# Nanobody design review: a Paraflavitalea N-acetyltransferase

Target, an N-acetyltransferase from Paraflavitalea: MQPIEIRYATLDDLEAIRALYHAVTLQGSGIARRTAEVTDQYIRSFIRKSLDQGIILVAQQSVSGELVAEVHTARMEPAVFSHVLSDLTIVVHPAFQQYGIGRNIFQALLKEVEDHHPGILRVELVAKESNERALKFYELLGFIKEGRFEKRIASDGGGFEADIPMAWFNPKYK

Starting nanobody, numbered sequentially: DVQLVESGGGLVQPGGSLRLSCAASESISPLYRMAWYRQGPGEQRELVAVISKDGSTKYADSVKGRFTISRDNAKNMVYLLMSNLRPEDTAVYYCNRDRRGPWGQGTQVTVSS

Modelled complex:
């Protein structure tokens, strides 16, 4: 396996991020969007927002230049939330999920918050109740479940499932 | 925001050398790639060199073998050593966190016989 560089994304990563997201959505797991909902406008928007008001990281294979993971989060605009990173999404390319890349890039995100974002106290996310592997993964990273949003997300079969809000608290908050 | 200040430009004869410096106002996360760009008169800004956290580098074809990018994260500095300069290297040179604005004033390099 090629060496992996974890780094901030730029707008030049748009096509590579789109390819990564399409690989994830075609497997039918990992994010709440269908392939057709992963537009260039959507990707450009979250790159800009996360660079301006948050953090966005990619995991890139050093030789091929292909992206194998991406994570982004951003601060909400109202000043009362200026200590919170929200809208967190993480994707890992399906062919690379058994190499611990998701853990590595997420740990890099949390370390980045500790080292360079002392004004951020709270990083929050939601995960589907049915995604037990993700819920356990976030708990192992130190996230705490904070409740249930009943019937918040629609399923393909016409039913609904809960979203589980979780939060991590920055021990270096100043 | 982090401020980046370029210096070290000047007038030099073809075949000469210059070392450009880029000073950051505060610590920059090593997860940012650092890069040098240049913009000639009436031209768009173009990428010259990039350096990653692990020290790996990438160069535009026009400068390969002549320019060397380096970084010192402890000192918040990025450098561009330019050797064997040519008139076509004349431009304003900018340092940036891999296109994360805002851009600084740059430093002028002029190569003339």
């Amino acid at each position: 396996m090629q060496p992996i560089e974890i780094r901030y994304a730029t707008l030049d990563d748009l096509e590579a991020i789109r390819a990564l997201y399409h690989a994830v959505t075609l497997q039918g797991s990992g994010i709440a969007r269908r392939t057709a909902e992963v537009t260039d406008q959507y990707i450009r928007s979250f790159i800009r927002k996360s660079l301006d008001q948050g953090i966005i990281l990619v995991a890139q294979q050093s030789v091929s230049g292909e992206l194998v993971a991406e994570v982004h989060t951003a601060r909400m605009e109202p000043a009362v939330f200026s200590h919170v990173l929200s809208d967190l999404t993480i994707v890992v390319h399906p062919a690379f999920q058994q190499y611990g890349i998701g853990r590595n890039i997420f740990q890099a995100l949390l370390k980045e918050v500790e080292d360079h974002h002392p004004g951020i106290l709270r990083v929050e996310l939601v995960a589907k109740e049915s995604n037990e592997r993700a819920l356990k993964f976030y708990e192992l990273l130190g996230f705490i479940k904070e409740g249930r949003f009943e019937k918040r997300i629609a399923s393909d079969g016409g039913g609904f499932e809960a979203d589980i809000p979780m939060a991590w608290f920055n021990p270096k908050y100043k | 925001d982090v401020q980046l200040v370029e210096s070290g430009g000047g007038l030099v004869q073809p075949g000469g050398s210059l070392r450009l410096s880029c000073a950051a106002s505060e610590s920059i996360s090593p997860l940012y790639r650092m890069a040098w760009y240049r913009q000639g008169p009436g031209e768009q800004r173009e990428l010259v060199a990039v350096i990653s956290k692990d020290g790996s580098t990438k160069y535009a074809d026009s400068v390969k073998g002549r320019f060397t990018i380096s970084r010192d994260n402890a000192k918040n500095m990025v450098y561009l050593l330019m050797s064997n300069l040519r008139p076509e290297d004349t431009a304003v040179y900018y340092c940036n966190r891999d296109r994360r604005g805002p851009w600084g004033q740059g430093t002028q390099v002029t190569v003339s016989s």

Every structure and outcome here is a computed prediction rather than a measurement.

## Step 1: leucine in place of Pro30, phenylalanine in place of Leu31

In CDR1, Pro30 grazes target His116. Leu31 rests against target Ile6, Tyr8, Leu57 and Glu112, and shares a backbone hydrogen bond with Tyr8. Predicted binding is far looser than for the starting design, which remains the current lead. No reliable pose emerges; the larger ring may crowd the leucine's site, or the loop may need proline's rigidity.

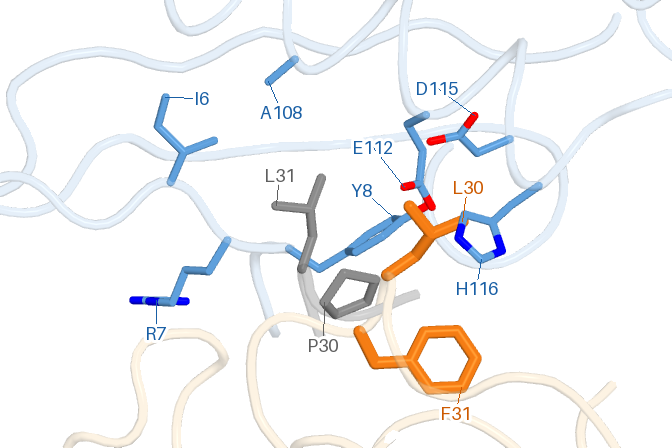
Leu30 and Phe31 overlaid on the earlier pose near target Tyr8 and His116, with old side chains gray, new ones orange and target residues blue. These views use one predicted model apiece and draw its polar contacts as dashes; the discussion ignores those that don't recur across predictions.

## Step 2: threonine in place of Tyr32, leucine in place of Arg99

Tyr32 lies against target Tyr8, and Arg99 in CDR3 forms a salt bridge with target Asp12. This variant is a far weaker predicted binder than the current lead. It cannot be placed confidently, perhaps for want of the ring, the charge or both.

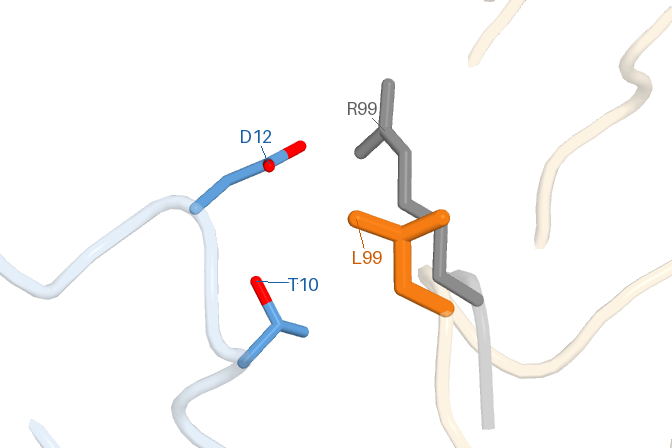
Leucine in place of Arg99, near target Thr10 and Asp12.

## Step 3: threonine in place of Ser29, serine in place of Arg99

Ser29 hydrogen-bonds to target Glu112 and touches target His116, while Arg99 pairs with target Asp12. The edits are predicted to weaken binding greatly. The pose is uncertain; branching at 29 or the lost charge could be responsible.

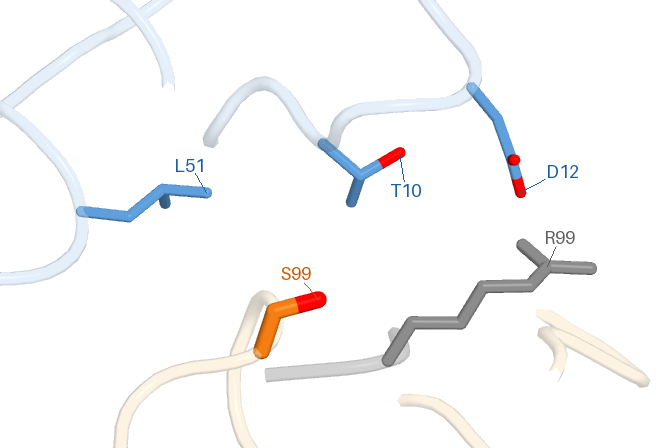
Serine in place of Arg99, near target Asp12 and Leu51.

## Step 4: phenylalanine, proline, threonine and asparagine in place of Tyr32, Arg33, Ser52 and Asp98

Arg33 bridges to target Glu5, hydrogen-bonds to target Gln60 and lies against the like-charged target Arg7. Ser52 in CDR2 also bonds to Glu5, while Tyr32 and Asp98 touch target Tyr8 and Thr10 respectively. Modelled binding is much looser, with no settled pose. Proline is a plausible culprit, since it removes arginine's polar contacts and constrains the backbone.

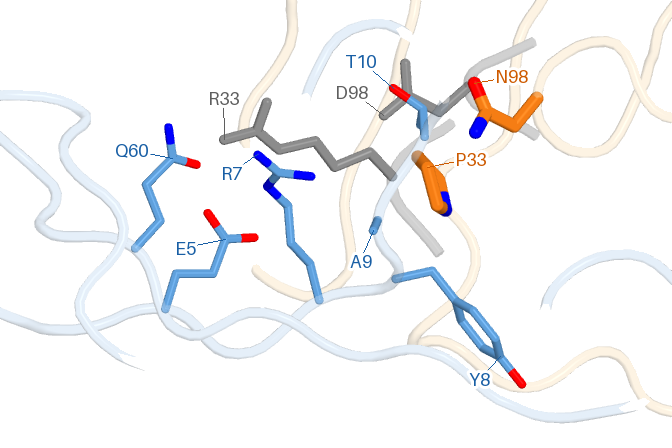
The new Pro33 and Asn98, near target Glu5, Arg7 and Thr10.

## Step 5: proline, phenylalanine, isoleucine and alanine in place of Leu31, Tyr32, Arg33 and Lys53

The three CDR1 residues line the target strand from Glu5 to Tyr8, and Lys53 brushes Glu5. The result is a much weaker predicted binder that finds no dependable placement. Proline cannot donate a backbone hydrogen bond and isoleucine cannot form a salt bridge, so either could undo the grip on that strand.

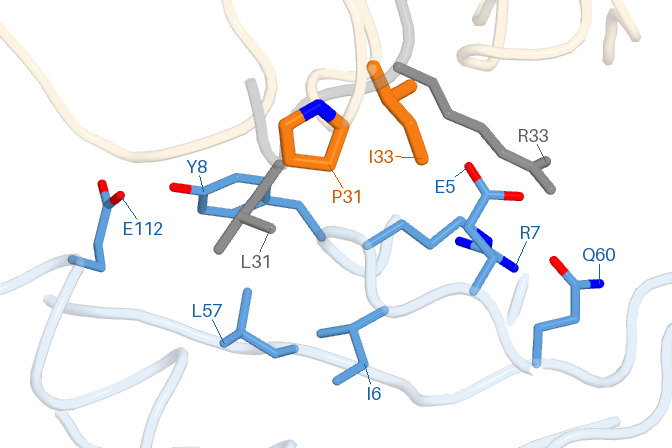
The new Pro31 and Ile33, near target Glu5, Tyr8 and Gln60.

## Step 6: glutamate in place of Asp98

Asp98 sits against target Thr10. The edit is predicted to strengthen binding and joins the current lead. Glu98 keeps the negative charge on a longer side chain but only skims Thr10 in this model, so the contacts do not explain the gain.

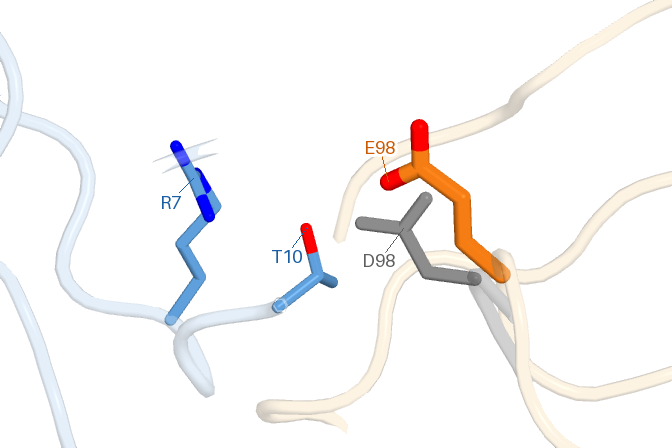
Glutamate in place of Asp98, near target Arg7 and Thr10.

## Step 7: glycine, tyrosine, methionine and arginine in place of Ser27, Ser29, Leu31 and Ser52

Ser27 grazes target His116, Ser29 and Ser52 bond to target Glu112 and Glu5 respectively, and Leu31 nestles against target Tyr8, Leu57 and Glu112. Binding is expected to be far looser than the current lead's. No clear pose forms, possibly because tyrosine and arginine overfill spaces that suit serine.

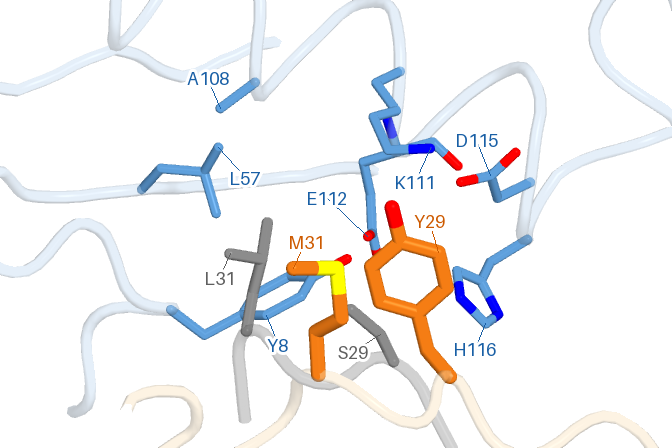
The new Met31 and Tyr29 overlaid on the earlier pose, near target Tyr8, Glu112 and His116.

## Step 8: phenylalanine in place of Tyr32, aspartate in place of Gly101

Tyr32 contacts target Tyr8, while Gly101 in CDR3 has no steady partner. The variant is a stronger predicted binder and becomes the current lead. Phe32 still meets Tyr8, suggesting the hydroxyl is dispensable, and Asp101 makes no lasting target contact. Leu31 loses touch with target Glu112, and Arg99 loses its bridge to target Asp12. The contacts leave the gain unexplained, and neither edit can be credited alone.

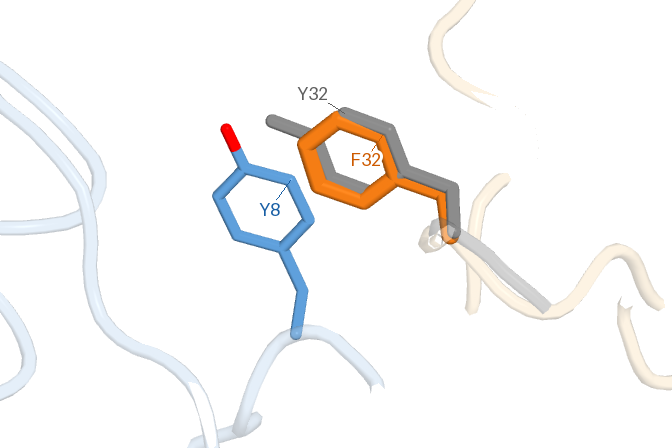
Phenylalanine in place of Tyr32, beside target Tyr8.

## Step 9: serine in place of Lys53, lysine in place of Ser56

Lys53 brushes target Glu5, and Ser56 has no steady contact. Predicted binding is about unchanged, so neither edit is kept. Ser53 hydrogen-bonds to Glu5 and the target Ile6 backbone, and Lys56 grazes target Pro3 and Ser62. Leu31 packs more fully and Arg33 regains its Glu5 bridge, but Ser52 loses its bond there, perhaps offsetting the gains.

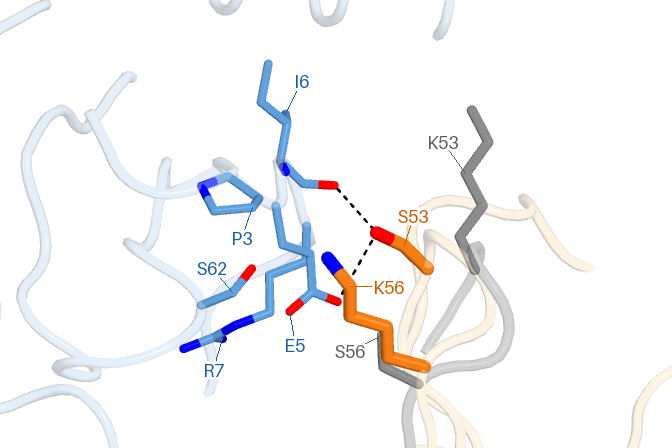
The new Ser53 and Lys56, near target Pro3, Glu5 and Ser62.

## Step 10: serines in place of Lys53 and Gly55

Lys53 scarcely reaches target Glu5, and Gly55 has no regular partner. Modelled binding is on par with the current lead, which stays. Ser53 again bonds to target Glu5 and Ile6, while Ser55 adds no steady contact. Ser52 keeps its bond this time, so extra hydrogen bonds alone seem insufficient.

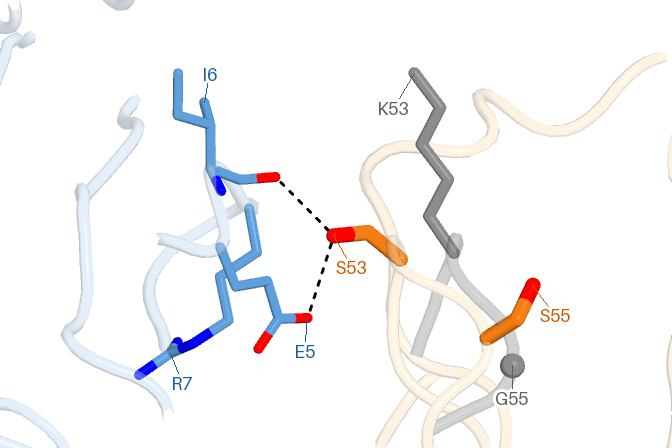
The new Ser53 and Ser55, near target Glu5 and Ile6.

## Step 11: threonine in place of Ser52

Ser52 hydrogen-bonds to target Glu5. The variant is predicted to bind about equally well and is not adopted. Thr52 trades that bond for packing, while Arg33 recovers its links to target Glu5 and Gln60, and Arg99 its bridge to target Asp12. These changes may roughly cancel.

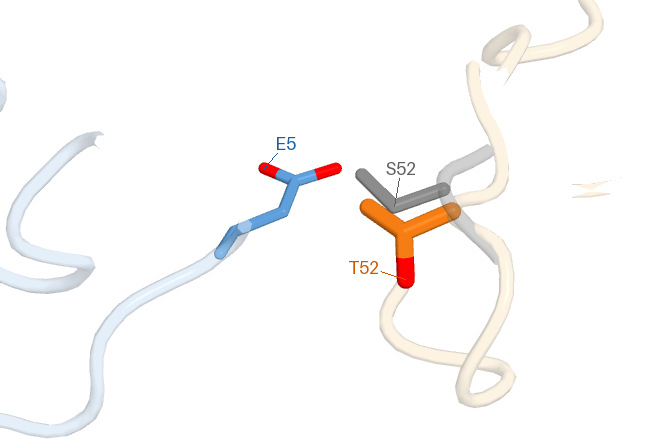
Threonine in place of Ser52, beside target Glu5.

## Step 12: serine in place of Lys53

Lys53, in light contact with target Glu5, now changes alone. The edit is predicted to leave binding about the same, and the current lead stands. Ser53 bonds to target Glu5 and Ile6 and Arg33 regains its bridge, but Ser52 lets go of Glu5. Serine appears to fit without being an advantage by itself.

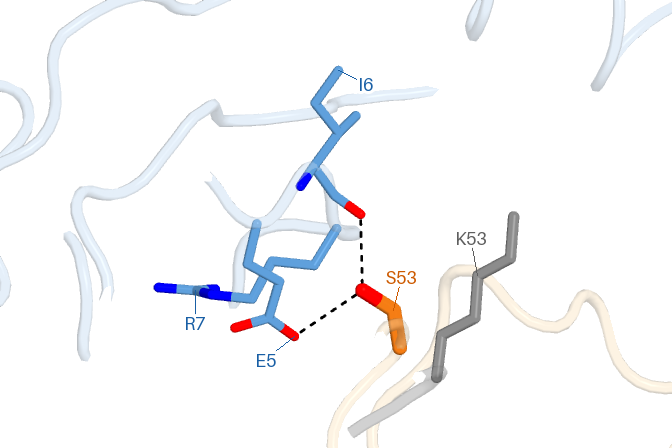
Serine in place of Lys53, near target Glu5 and Ile6.

## Step 13: arginine in place of Glu98

In the current lead, Glu98 rests against target Thr10. Computed binding is far looser, even though Arg98 forms a salt bridge with target Asp12. That contact does not explain the loss. An acid may be needed to balance the neighbouring CDR3 arginines or target Arg7.

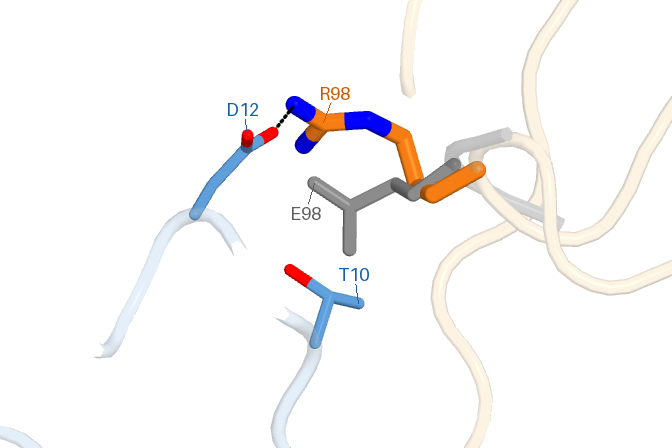
Arginine in place of Glu98, near target Thr10 and Asp12.

## Step 14: leucine, isoleucine, tyrosine and asparagine in place of Pro30, Phe32, Arg33 and Lys53

Phe32 and Arg33 lie against target Tyr8 and Arg7 respectively, while Pro30 skims target His116 and Lys53 skims target Glu5. This is a far weaker predicted binder, without a trustworthy pose. Losing the ring at 32 or the charge at 33 may be the cause, though neither is isolated.

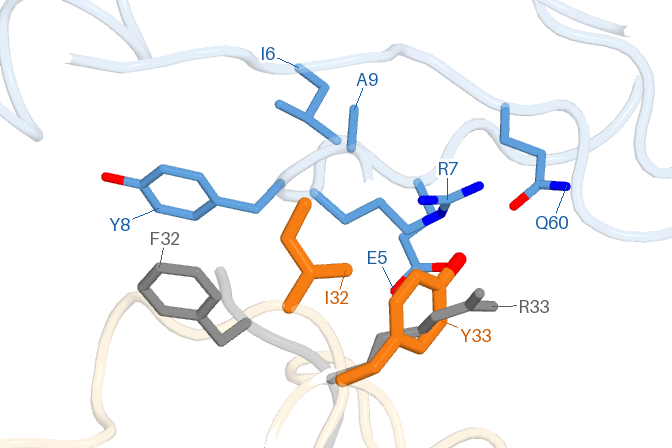
The new Tyr33 and Ile32 overlaid on the earlier pose, near target Glu5, Arg7 and Tyr8.

## Step 15: proline, threonine, serine and lysine in place of Ser27, Ser52, Lys53 and Ser56

Ser27 grazes target His116, Ser52 bonds to target Glu5, Lys53 brushes it, and Ser56 has no steady partner. Together the edits are predicted to strengthen binding, and all four enter the current lead.

Thr52 presses against Glu5, and Ser53 bonds to it through backbone and side chain, as well as to the target Ile6 backbone. Leu31 regains target Ile6 and Glu112, and Arg33 its salt bridge. Pro27 only skims target His116, as Lys56 does target Pro3 and Ser62. The CDR2 edits were neutral in smaller sets, so they may cooperate, or proline may stiffen CDR1.

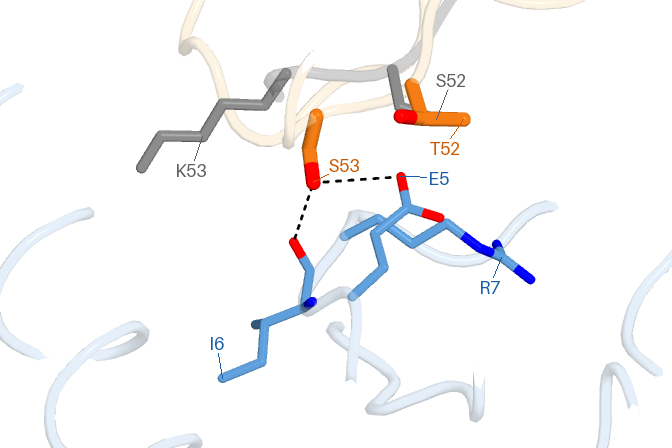
The new Ser53 and Thr52, near target Glu5, Ile6 and Arg7.

## Step 16: isoleucine in place of Phe32, glutamine in place of Ser53

Phe32 meets target Tyr8, and Ser53 bonds to target Glu5 and Ile6. Expected binding is much looser than the current lead's. Ile32 still touches Tyr8, but Gln53 loses the hydrogen bonds and binder Asp54 leaves Glu5. Since lysine served at 53 without those bonds, the missing ring may share the blame.

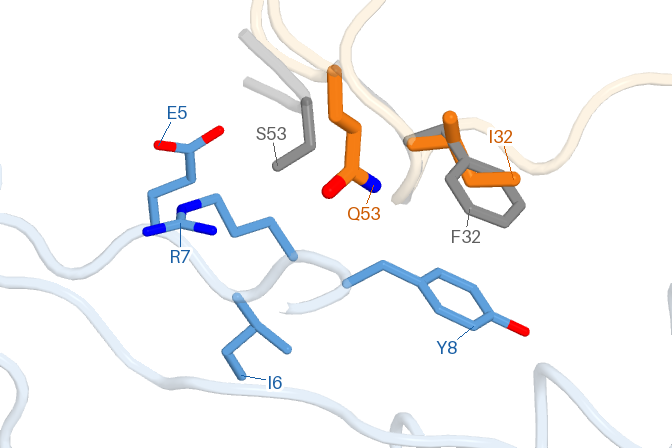
The new Gln53 and Ile32, near target Glu5, Ile6 and Tyr8.

## Step 17: tyrosine, threonine, lysine and asparagine in place of Pro30, Phe32, Arg33 and Thr52

Pro30 brushes target His116, Phe32 meets target Tyr8, Arg33 engages target Glu5, Arg7 and Gln60, and Thr52 touches Glu5. The edits are predicted to weaken binding sharply, leaving no credible pose. Lysine keeps the charge but may not reproduce arginine's hydrogen bonding, and any of the other edits could contribute.

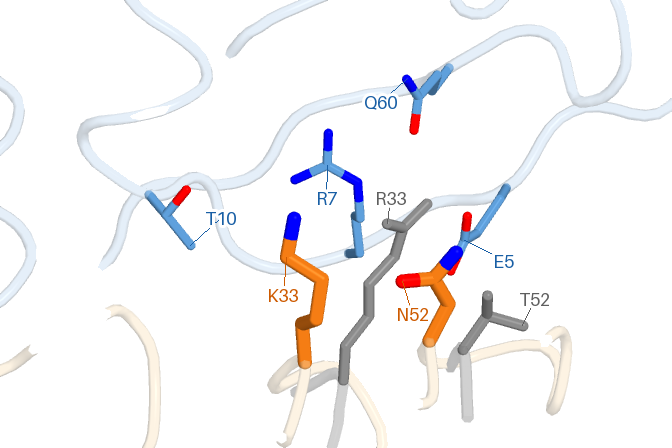
The new Lys33 and Asn52, near target Glu5, Arg7 and Gln60.

## What this target wants from a binder

The best design comes from step 15. It carries Pro27, Phe32, Thr52, Ser53, Lys56, Glu98 and Asp101, has a confidently modelled interface, and is predicted to bind far better than the start.

Final sequence: DVQLVESGGGLVQPGGSLRLSCAASEPISPLFRMAWYRQGPGEQRELVAVITSDGKTKYADSVKGRFTISRDNAKNMVYLLMSNLRPEDTAVYYCNRERRDPWGQGTQVTVSS

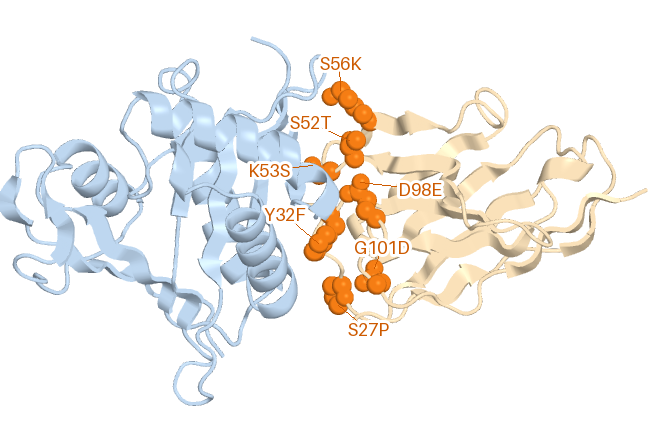
The final complex, with the target pale blue, the binder pale orange and side chains that differ from the start as orange spheres.

The predictions favor a binder that follows the target strand from Glu5 to Tyr8. CDR1 carries much of the interface: a small hydroxyl at 29 for target Glu112, leucine at 31 for hydrophobic packing and backbone pairing, an aromatic ring at 32 against target Tyr8, and arginine at 33 for target Glu5 and Gln60. These preferences are inferred from grouped edits.

In CDR2, threonine at 52 and serine at 53 suit target Glu5, though the predicted gain appears only when they are combined with Pro27 and Lys56. CDR3 favors glutamate at 98, with Arg100 holding the backbone of target Leu51. The predictions argue against arginine at 98, against removing the ring at 32, and against broad rewrites of positions 29 to 33. An added salt bridge or hydrogen bond does not by itself promise tighter predicted binding.